The starting design is an antibody Fv that sits against a largely helical, acidic surface of a DNA transformation protein from Chelatococcus. VH covers most of the acidic patch, while VL reaches a more hydrophobic area. All structures and outcomes here are computed, and none has been tested experimentally.

Target (possibly one domain of the protein): MRDADDIAELFAPFRPVGIRRMFGGLGIYAEGKMFALAVDGEVYLKTDAAFAEALGHLGSRPFAYARKDGRVVTLSYWLLPDAAYDEPDMLADLSARALSIAGARP

Starting design: VH: EVQLVESGPGLVQPSQSLSITCTVSGFSVKYRSIHWVRQSPGKGLEWLGVILRFDKTRYNAAFISRLSITKDNSKSQVFFKMNSLQPNDTAVYYCDRSREGSDGLDYWGQGTLVTVSA VL: DVLMTQSPLSLPVSLGDQASISCRSSQTLVSYYGGSRLEWYLQKPGQSPKLLIYKASNRAYGVPDRFSGSGSGTDFTLKISRVEAEDLGVYYCFQNLFTPHTFGGGTKLEIK

The predicted pose of the binder on its target:
């Protein structure tokens, strides 16, 4: 599991982020909106259908978890591509798109 | 000057573990990915896994049950451990630096031959 | 896993010839940024592989301009405009989009 200091360092090329505990992980915020989450050592970005498709071409996958009743729930959050860990401009670009999508939600 | 050097045991008995140390110079392992690749006559080049920034790892699914990659940034070393070796694990093992943005493996170590006795 | 198929397996040439090596992937390698995540490596006898081309068509530092990569999606070609003795060895394509990353089987460039 990533700690808050590592998450802040990871997103530094994008902007300072807020980090709040939530069930099973950490919520990652900018401009008061949750644009990413961290669960079990993985970071996921907020997506819409077009962004999810784009992230799939970078080897990403949707976040999914099992409910207590055994049903699998998928969220509109997709795995941060591995390349973004090594490329600050990519990290910043993908994060900006995720934040824009988070801001557009009703 | 960028350099990577693999140091391994040479000979390993069947079912034993393999440990290889990749010692690097000329760059920081804190900020660069290190990949592991092996080469054998029967299987050619095989990508085994990577350690990214923040100790994030990815493993080839065929090896995930027996492979562990870790690092020590202060020693400029990356550690490769693979359990339960068999003769078909005989190969030359490489550690490789990734270019920024994962745009290729731009520096390779000289490789270390690991032979698993029959 | 993404299968990388190279052809030919062996390519005999005379020095000064043009050489062309093909690589095909079982899935498209086009990334979010619109480039193809395909790399070419040369392994000379007794040496480690060395990066020649990344993102299908970009030459790595120090690689002579007689090497060119082309193609997109699933079909890729490495060309050598005038083969020199130092170009002999085994050429591998490599995809770095999907985990596990995978290599082609290799193409040996050798003198007739």

Numbering is sequential along each chain. Binder residues are marked VH or VL, and unmarked residues are the target's. CDR-H2 gathers around Tyr85 and forms salt bridges to Glu9, Glu42 and Asp82. CDR-L1 and CDR-L3 lie around Leu58, Met90 and Leu94.

What does VH Arg53Trp + VL Tyr33Ile + VL Phe98Ser do? VH Arg53 pairs with Glu9 and rests on Tyr85, VL Tyr33 contacts Met90, and VL Phe98 contacts Gly59.

Prediction: A large loss, with no reliable pose for the mutant. Removing the salt bridge may contribute, but the three effects cannot be separated.

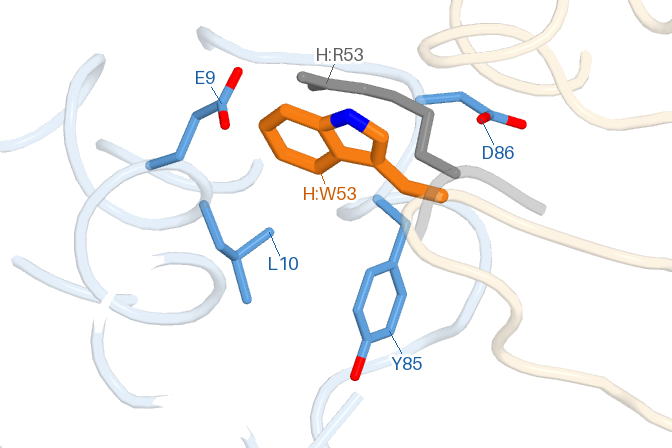
VH Arg53Trp near Glu9 and Tyr85, with the old side chain gray, the new one orange and target residues blue. These views use one predicted model apiece and draw its polar contacts as dashes; the text follows the consensus of the predictions, so the two can differ.

How does VH Arg53Tyr + VH Phe54Lys + VH Arg58Phe fare? The arginines pair with Glu9, Glu42 and Asp82, and the phenylalanine lies against Asp6, Glu9, Leu10 and Tyr85.

Prediction: This mutant is computed to be strongly unfavorable and cannot be placed with confidence. It probably gives up too much charge pairing and packing at once.

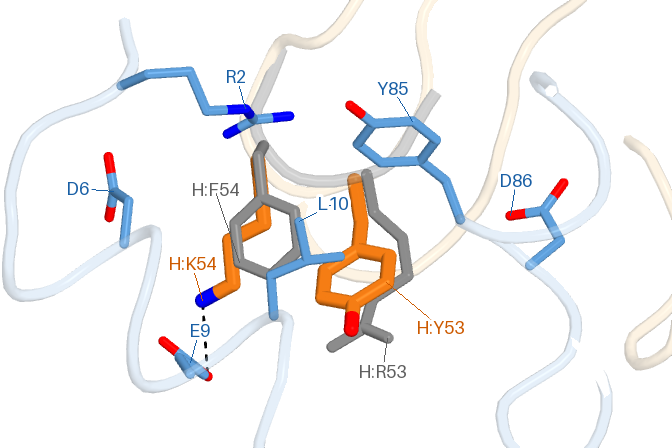
VH Phe54Lys + VH Arg53Tyr near Asp6, Glu9, Leu10 and Tyr85.

What about VH Lys56Ile alone? The lysine forms a salt bridge with Glu42 and leans on Tyr85.

Prediction: A gain, and the mutant becomes the parent sequence for what follows. Isoleucine contacts Met1 and Tyr85, suggesting that a compact hydrophobic group suits this spot. Nearby, VH Arg53 gains a hydrogen bond to the Tyr85 backbone, and the VH Gly101 backbone replaces VH Ser33 as a partner for Asp86.

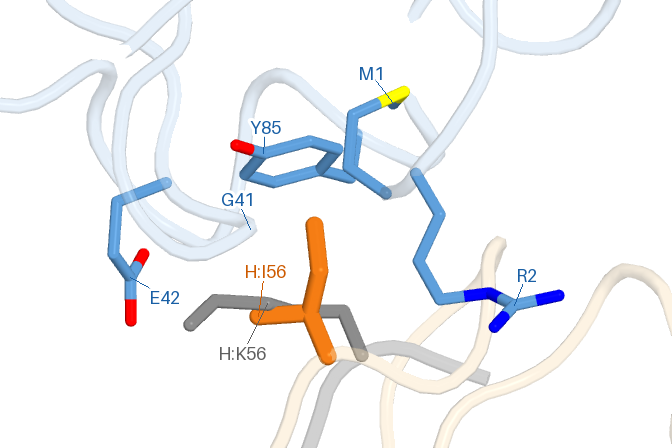
VH Lys56Ile near Met1, Glu42 and Tyr85.

What follows from VH Glu100Arg + VH Asp103Gly + VL Val30Ile? The glutamate grazes Asp86, the aspartate has no lasting contact, and the valine grazes His57.

Prediction: The combination is computed to be favorable, and all three substitutions are kept. VH Arg100 rests on Pro88, VH Gly103 brushes Glu87, and VL Ile30 has no steady partner. Asp86 gains hydrogen bonds with VH Ser33 and VH Ser98. Removing two negative charges plausibly eases the approach to this acidic stretch.

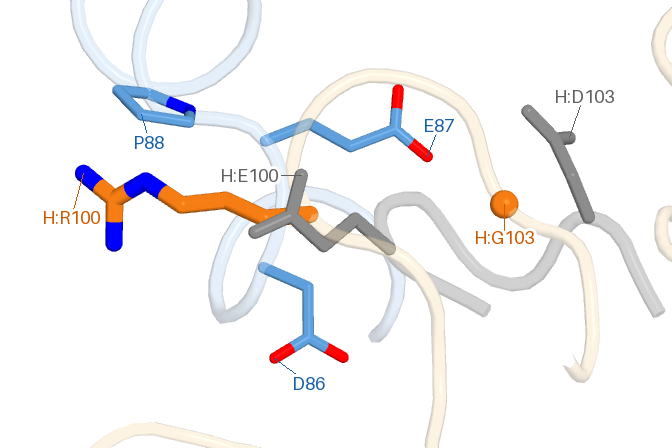
VH Glu100Arg + VH Asp103Gly near Asp86, Glu87 and Pro88.

How does VH Ile56Phe + VH Ser98Thr + VL Arg37Leu compare? In order, the old residues contact Tyr85, hydrogen-bond to Asp86 and pair with Glu87.

Prediction: A large loss. Phenylalanine reaches Arg2, Gly41, Glu42 and Val43 as well as Tyr85, but threonine only grazes Asp86 and leucine loses Glu87. The broken polar contacts likely outweigh the added packing.

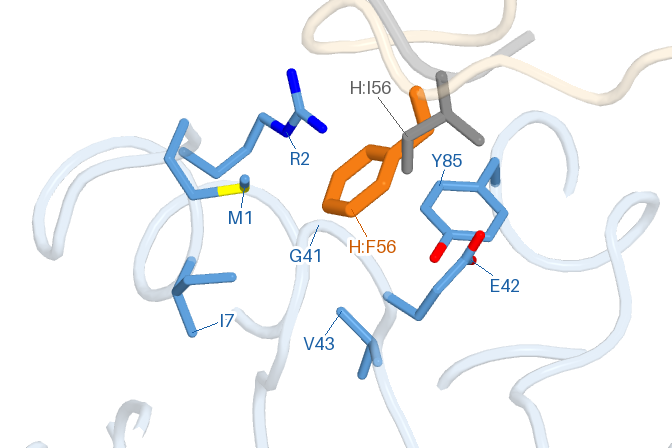
VH Ile56Phe near Arg2, Glu42, Val43 and Tyr85.

What happens with VH Lys30Arg + VH Tyr31Gly + VL Ser31Tyr? Both VH residues skim Glu9, the tyrosine also skims Asp86, and the serine brushes His57 and Leu58.

Prediction: Little changes, and the parent sequence stays. VH Arg30 pairs with Asp6 and Glu9, and VL Tyr31 covers Leu58 and Met90. Repulsion between VH Arg30 and Arg2, or the missing VH tyrosine, may offset these contacts.

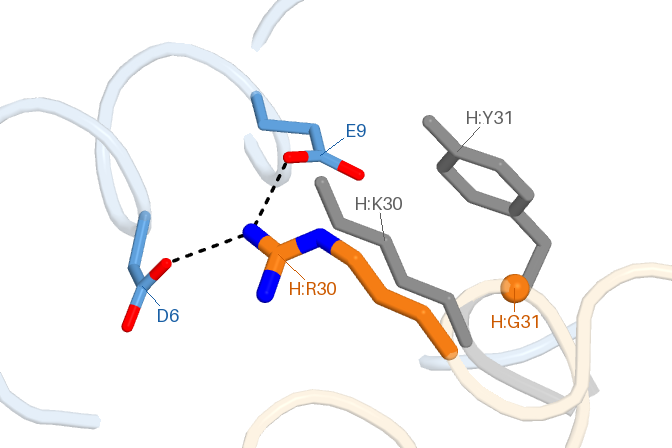
VH Lys30Arg + VH Tyr31Gly near Asp6 and Glu9.

What is the effect of VH Ser33Leu + VH Ser102Lys + VL Tyr32Arg? VH Ser33 hydrogen-bonds to Asp86 and VH Ser102 grazes Glu87. VL Tyr32 lies on Ala54, Leu58 and Leu94 and hydrogen-bonds to Arg97.

Prediction: The mutant is computed to be strongly unfavorable. Leucine contacts Tyr85 and Asp86 without the hydrogen bond, lysine finds no partner, and the new arginine sits near Arg97. Both a nonpolar group against a carboxylate and neighboring positive charges are plausible costs.

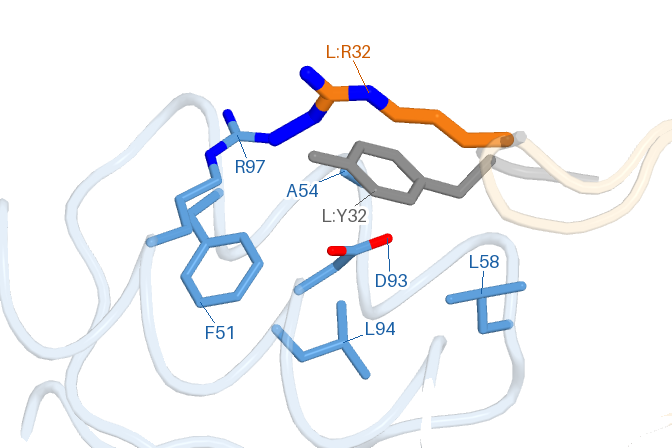
VL Tyr32Arg near Ala54, Leu58, Leu94 and Arg97.

And VH Leu52Asn + VH Arg100Tyr + VL Tyr32Ser? The leucine contacts Asp82 and Tyr85, the arginine meets Pro88, and the tyrosine spans Ala54, Leu58, Leu94 and Arg97.

Prediction: A large loss, with no dependable pose. Small polar replacements for leucine and tyrosine may strip away packing, although no new contacts are available to confirm this.

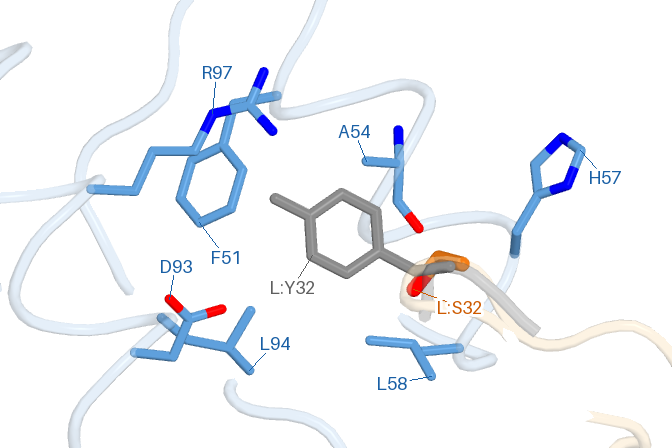
VL Tyr32Ser, laid onto the parent's pose, near Leu58, Leu94 and Arg97.

What does VH Thr57Ile + VL Tyr33Asp + VL Phe98Leu do? Of the old residues, only VL Tyr33 now has steady contacts, resting on Met90, Asp93 and Leu94 and hydrogen-bonding to Asp93.

Prediction: A gain, and all three enter the parent sequence. VL Leu98 settles on Leu58, while VH Ile57 and VL Asp33 make no lasting contact. VL Tyr32 leaves Ala54, Leu58 and Arg97 for Met90, hydrogen-bonding to its backbone, and VH Phe54 gains a backbone bond with Met1. The benefit may lie in this overall rearrangement.

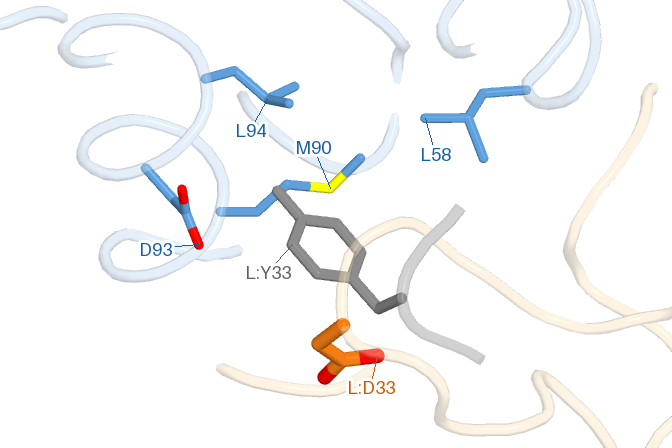
VL Tyr33Asp near Met90, Asp93 and Leu94.

How does VH Phe54Gln + VL Leu98Gly + VL Thr99Asn fare? The phenylalanine sits among Met1, Asp6, Glu9, Leu10 and Tyr85, the leucine contacts Leu58, and the threonine skims Asp82.

Prediction: The computed loss is large. Glutamine retains only Met1 and Asp6, and neither new VL residue holds a contact. Reduced hydrophobic packing in both chains is the likely cause.

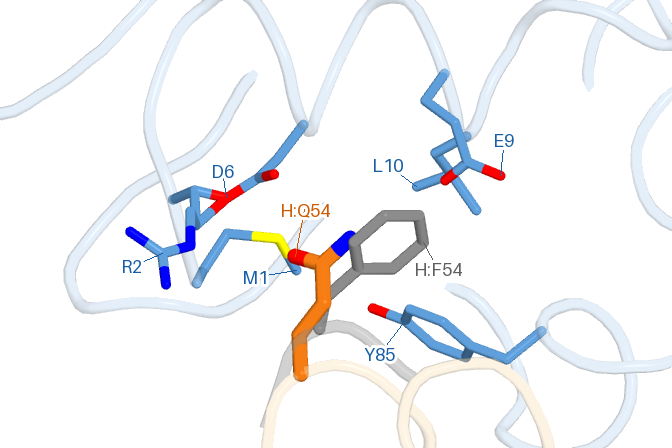
VH Phe54Gln near Met1, Asp6, Leu10 and Tyr85.

What about VH Ser28Pro + VH Ile56Lys + VL Leu98Phe? The serine has no steady partner, the isoleucine contacts Tyr85, and the leucine contacts Leu58.

Prediction: This set is computed to be unfavorable. Lysine bonds to Glu42 and the Gly41 backbone but leaves Tyr85, phenylalanine moves to His57, and proline stays unengaged. CDR-H3 also loses hydrogen bonds to Asp86 and Glu87, which may add to the cost of the altered packing.

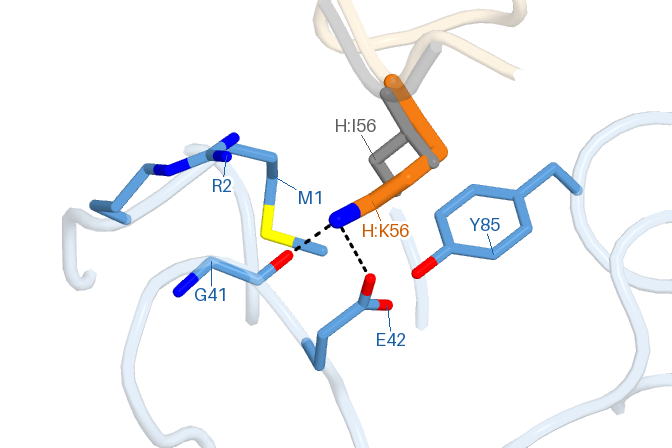
VH Ile56Lys near Gly41, Glu42 and Tyr85.

What does VH Leu52His do alone? The leucine rests against Asp82.

Prediction: No appreciable change, so the parent sequence stands. Histidine contacts both Asp82 and Tyr85, perhaps balancing hydrogen bonds lost elsewhere to Tyr85, Asp86 and Glu87.

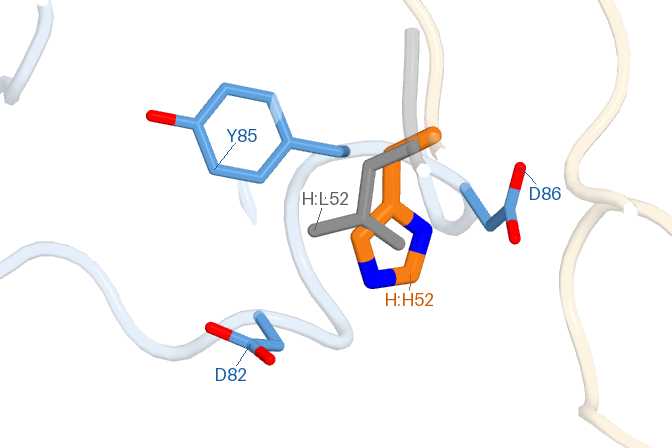
VH Leu52His near Asp82, Tyr85 and Asp86.

How does VH Ile56Lys + VH Gly103Ser + VL Thr99Ile compare? The isoleucine contacts Tyr85, the glycine backbone hydrogen-bonds to Glu87, and the threonine brushes Asp82.

Prediction: The mutant is computed to be about neutral and is not kept. Serine only grazes Glu87, as the new isoleucine does Asp82. Lysine again bonds to Gly41 and Glu42 but this time stays on Tyr85, which may explain why it is tolerated here.

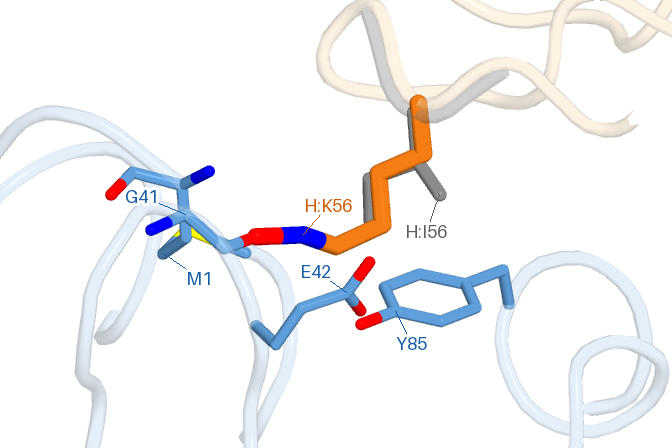
VH Ile56Lys near Met1, Gly41, Glu42 and Tyr85.

What follows from VH Arg99Lys + VH Gly103Ser + VL Tyr32Phe? The arginine skims Asp86 and the glycine bonds to Glu87. The tyrosine contacts Met90 and Asp93 and bonds to the Met90 backbone.

Prediction: Neither gain nor loss, and the parent sequence remains. Lysine and serine touch Asp86 and Glu87 only lightly. Phenylalanine shifts to Phe51, Ala54 and Leu94, where nonpolar packing may compensate for the missing hydrogen bonds.

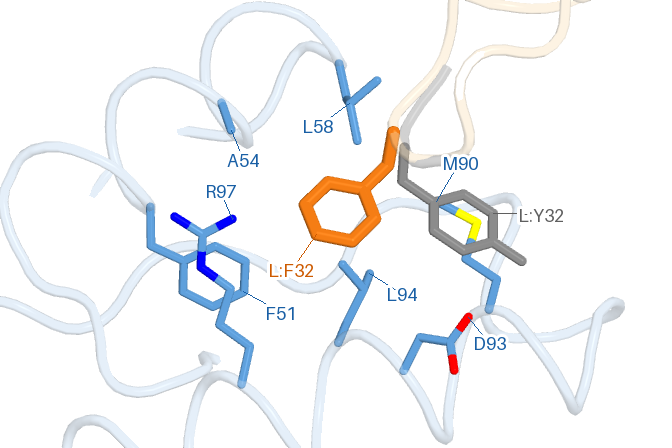
VL Tyr32Phe near Phe51, Ala54, Met90 and Leu94.

What happens with VH Arg53Lys + VH Gly101Val + VL Leu97Tyr? The arginine links Glu9 and the Tyr85 backbone, the glycine shares a backbone hydrogen bond with Asp86, and the leucine skims His57 and Leu58.

Prediction: A large loss. Tyrosine bonds to the His57 backbone and contacts Leu58, but lysine and valine keep only glancing contacts. Lysine probably cannot reproduce arginine's reach to two partners, and valine may distort the loop.

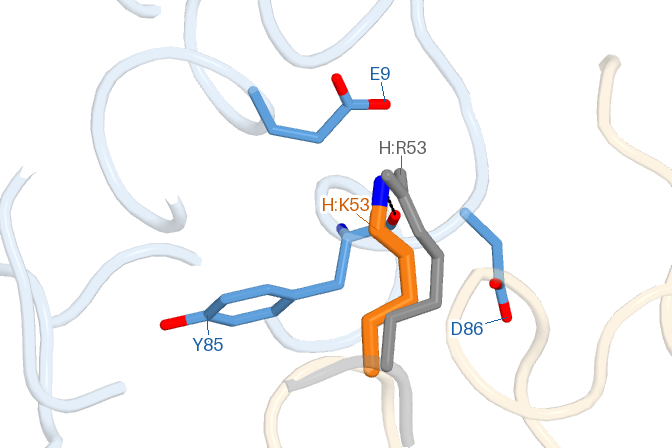
VH Arg53Lys near Glu9, Tyr85 and Asp86.

And VH Leu52Met + VL Tyr32Phe + VL Leu98Tyr? VH Leu52 contacts Asp82, VL Tyr32 engages Met90 and Asp93, and VL Leu98 contacts Leu58.

Prediction: The combination is computed to be unfavorable. Methionine keeps Asp82, phenylalanine moves to Leu58, and tyrosine merely brushes His57. Since VL Phe32 is tolerated in another mutant, the bulkier VL Tyr98 is a suspect, though its effect is not isolated.

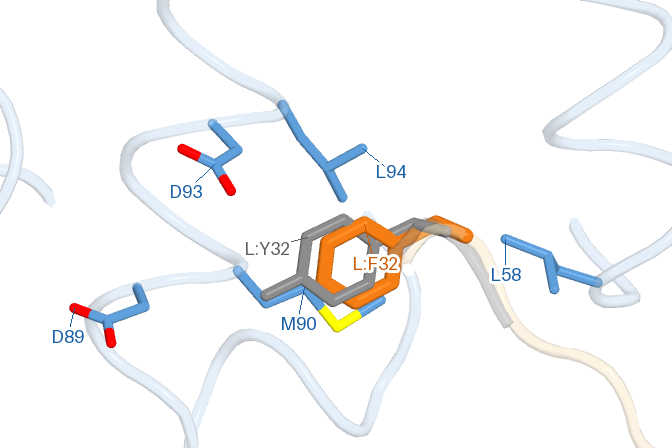
VL Tyr32Phe near Leu58, Met90 and Asp93.

What is the effect of VL Leu97Val alone? The leucine lightly touches His57 and Leu58.

Prediction: Essentially no change, and the substitution is not kept. Valine rests on Leu58, suggesting that either aliphatic side chain serves here.

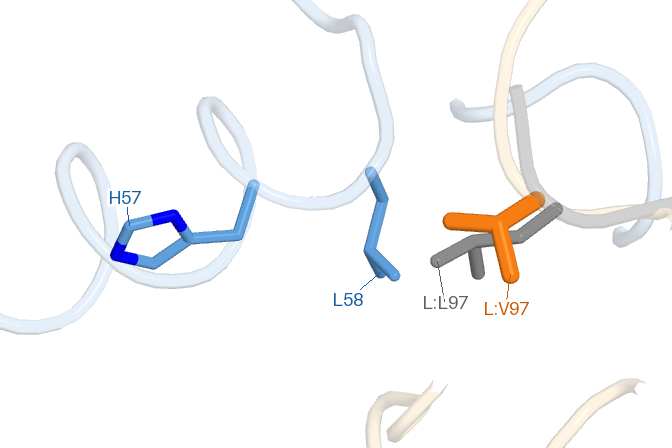
VL Leu97Val near His57 and Leu58.

The best design carries VH Lys56Ile + VH Thr57Ile + VH Glu100Arg + VH Asp103Gly + VL Val30Ile + VL Tyr33Asp + VL Phe98Leu. It shows a large predicted gain over the start, with a confidently modelled interface.

Final design: VH: EVQLVESGPGLVQPSQSLSITCTVSGFSVKYRSIHWVRQSPGKGLEWLGVILRFDIIRYNAAFISRLSITKDNSKSQVFFKMNSLQPNDTAVYYCDRSRRGSGGLDYWGQGTLVTVSA VL: DVLMTQSPLSLPVSLGDQASISCRSSQTLISYDGGSRLEWYLQKPGQSPKLLIYKASNRAYGVPDRFSGSGSGTDFTLKISRVEAEDLGVYYCFQNLLTPHTFGGGTKLEIK

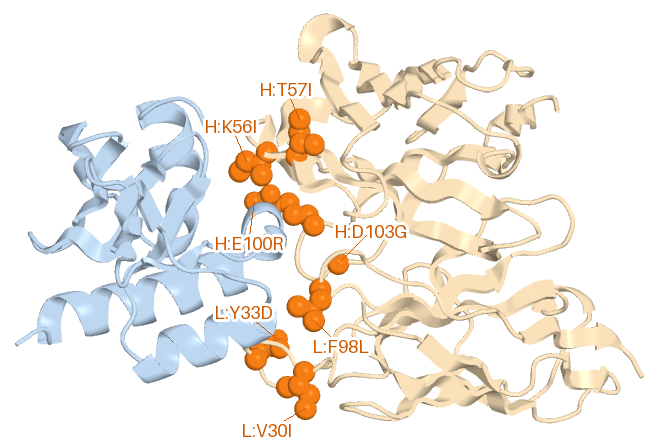
The final complex, with the target pale blue, the binder pale orange and side chains that differ from the start as orange spheres.

The predictions favor a binder that meets this target's carboxylates with well-placed arginines: VH Arg53 at Glu9, VH Arg58 at Glu42 and Asp82, and VL Arg37 at Glu87. Around Asp86 and Glu87 they favor small hydrogen-bonding residues (VH Ser33, VH Ser98 and the backbones of VH Gly101 and VH Gly103) and a less acidic CDR-H3, with VH Arg100 on Pro88.

For packing, they favor aromatic VH Phe54 against Leu10 and Tyr85, an aromatic ring at VL 32, and aliphatic VL Leu98 on Leu58. VH 56 appears to need contact with Tyr85, with isoleucine favored over lysine when changed alone. VH 52 and VL 97 allow some variation.

The predictions argue against replacing VH Arg53, putting polar or charged residues in place of the rings at VH 54 and VL 32, and enlarging the small residues around Asp86. These cautions come from combined substitutions, so each position's share remains an inference.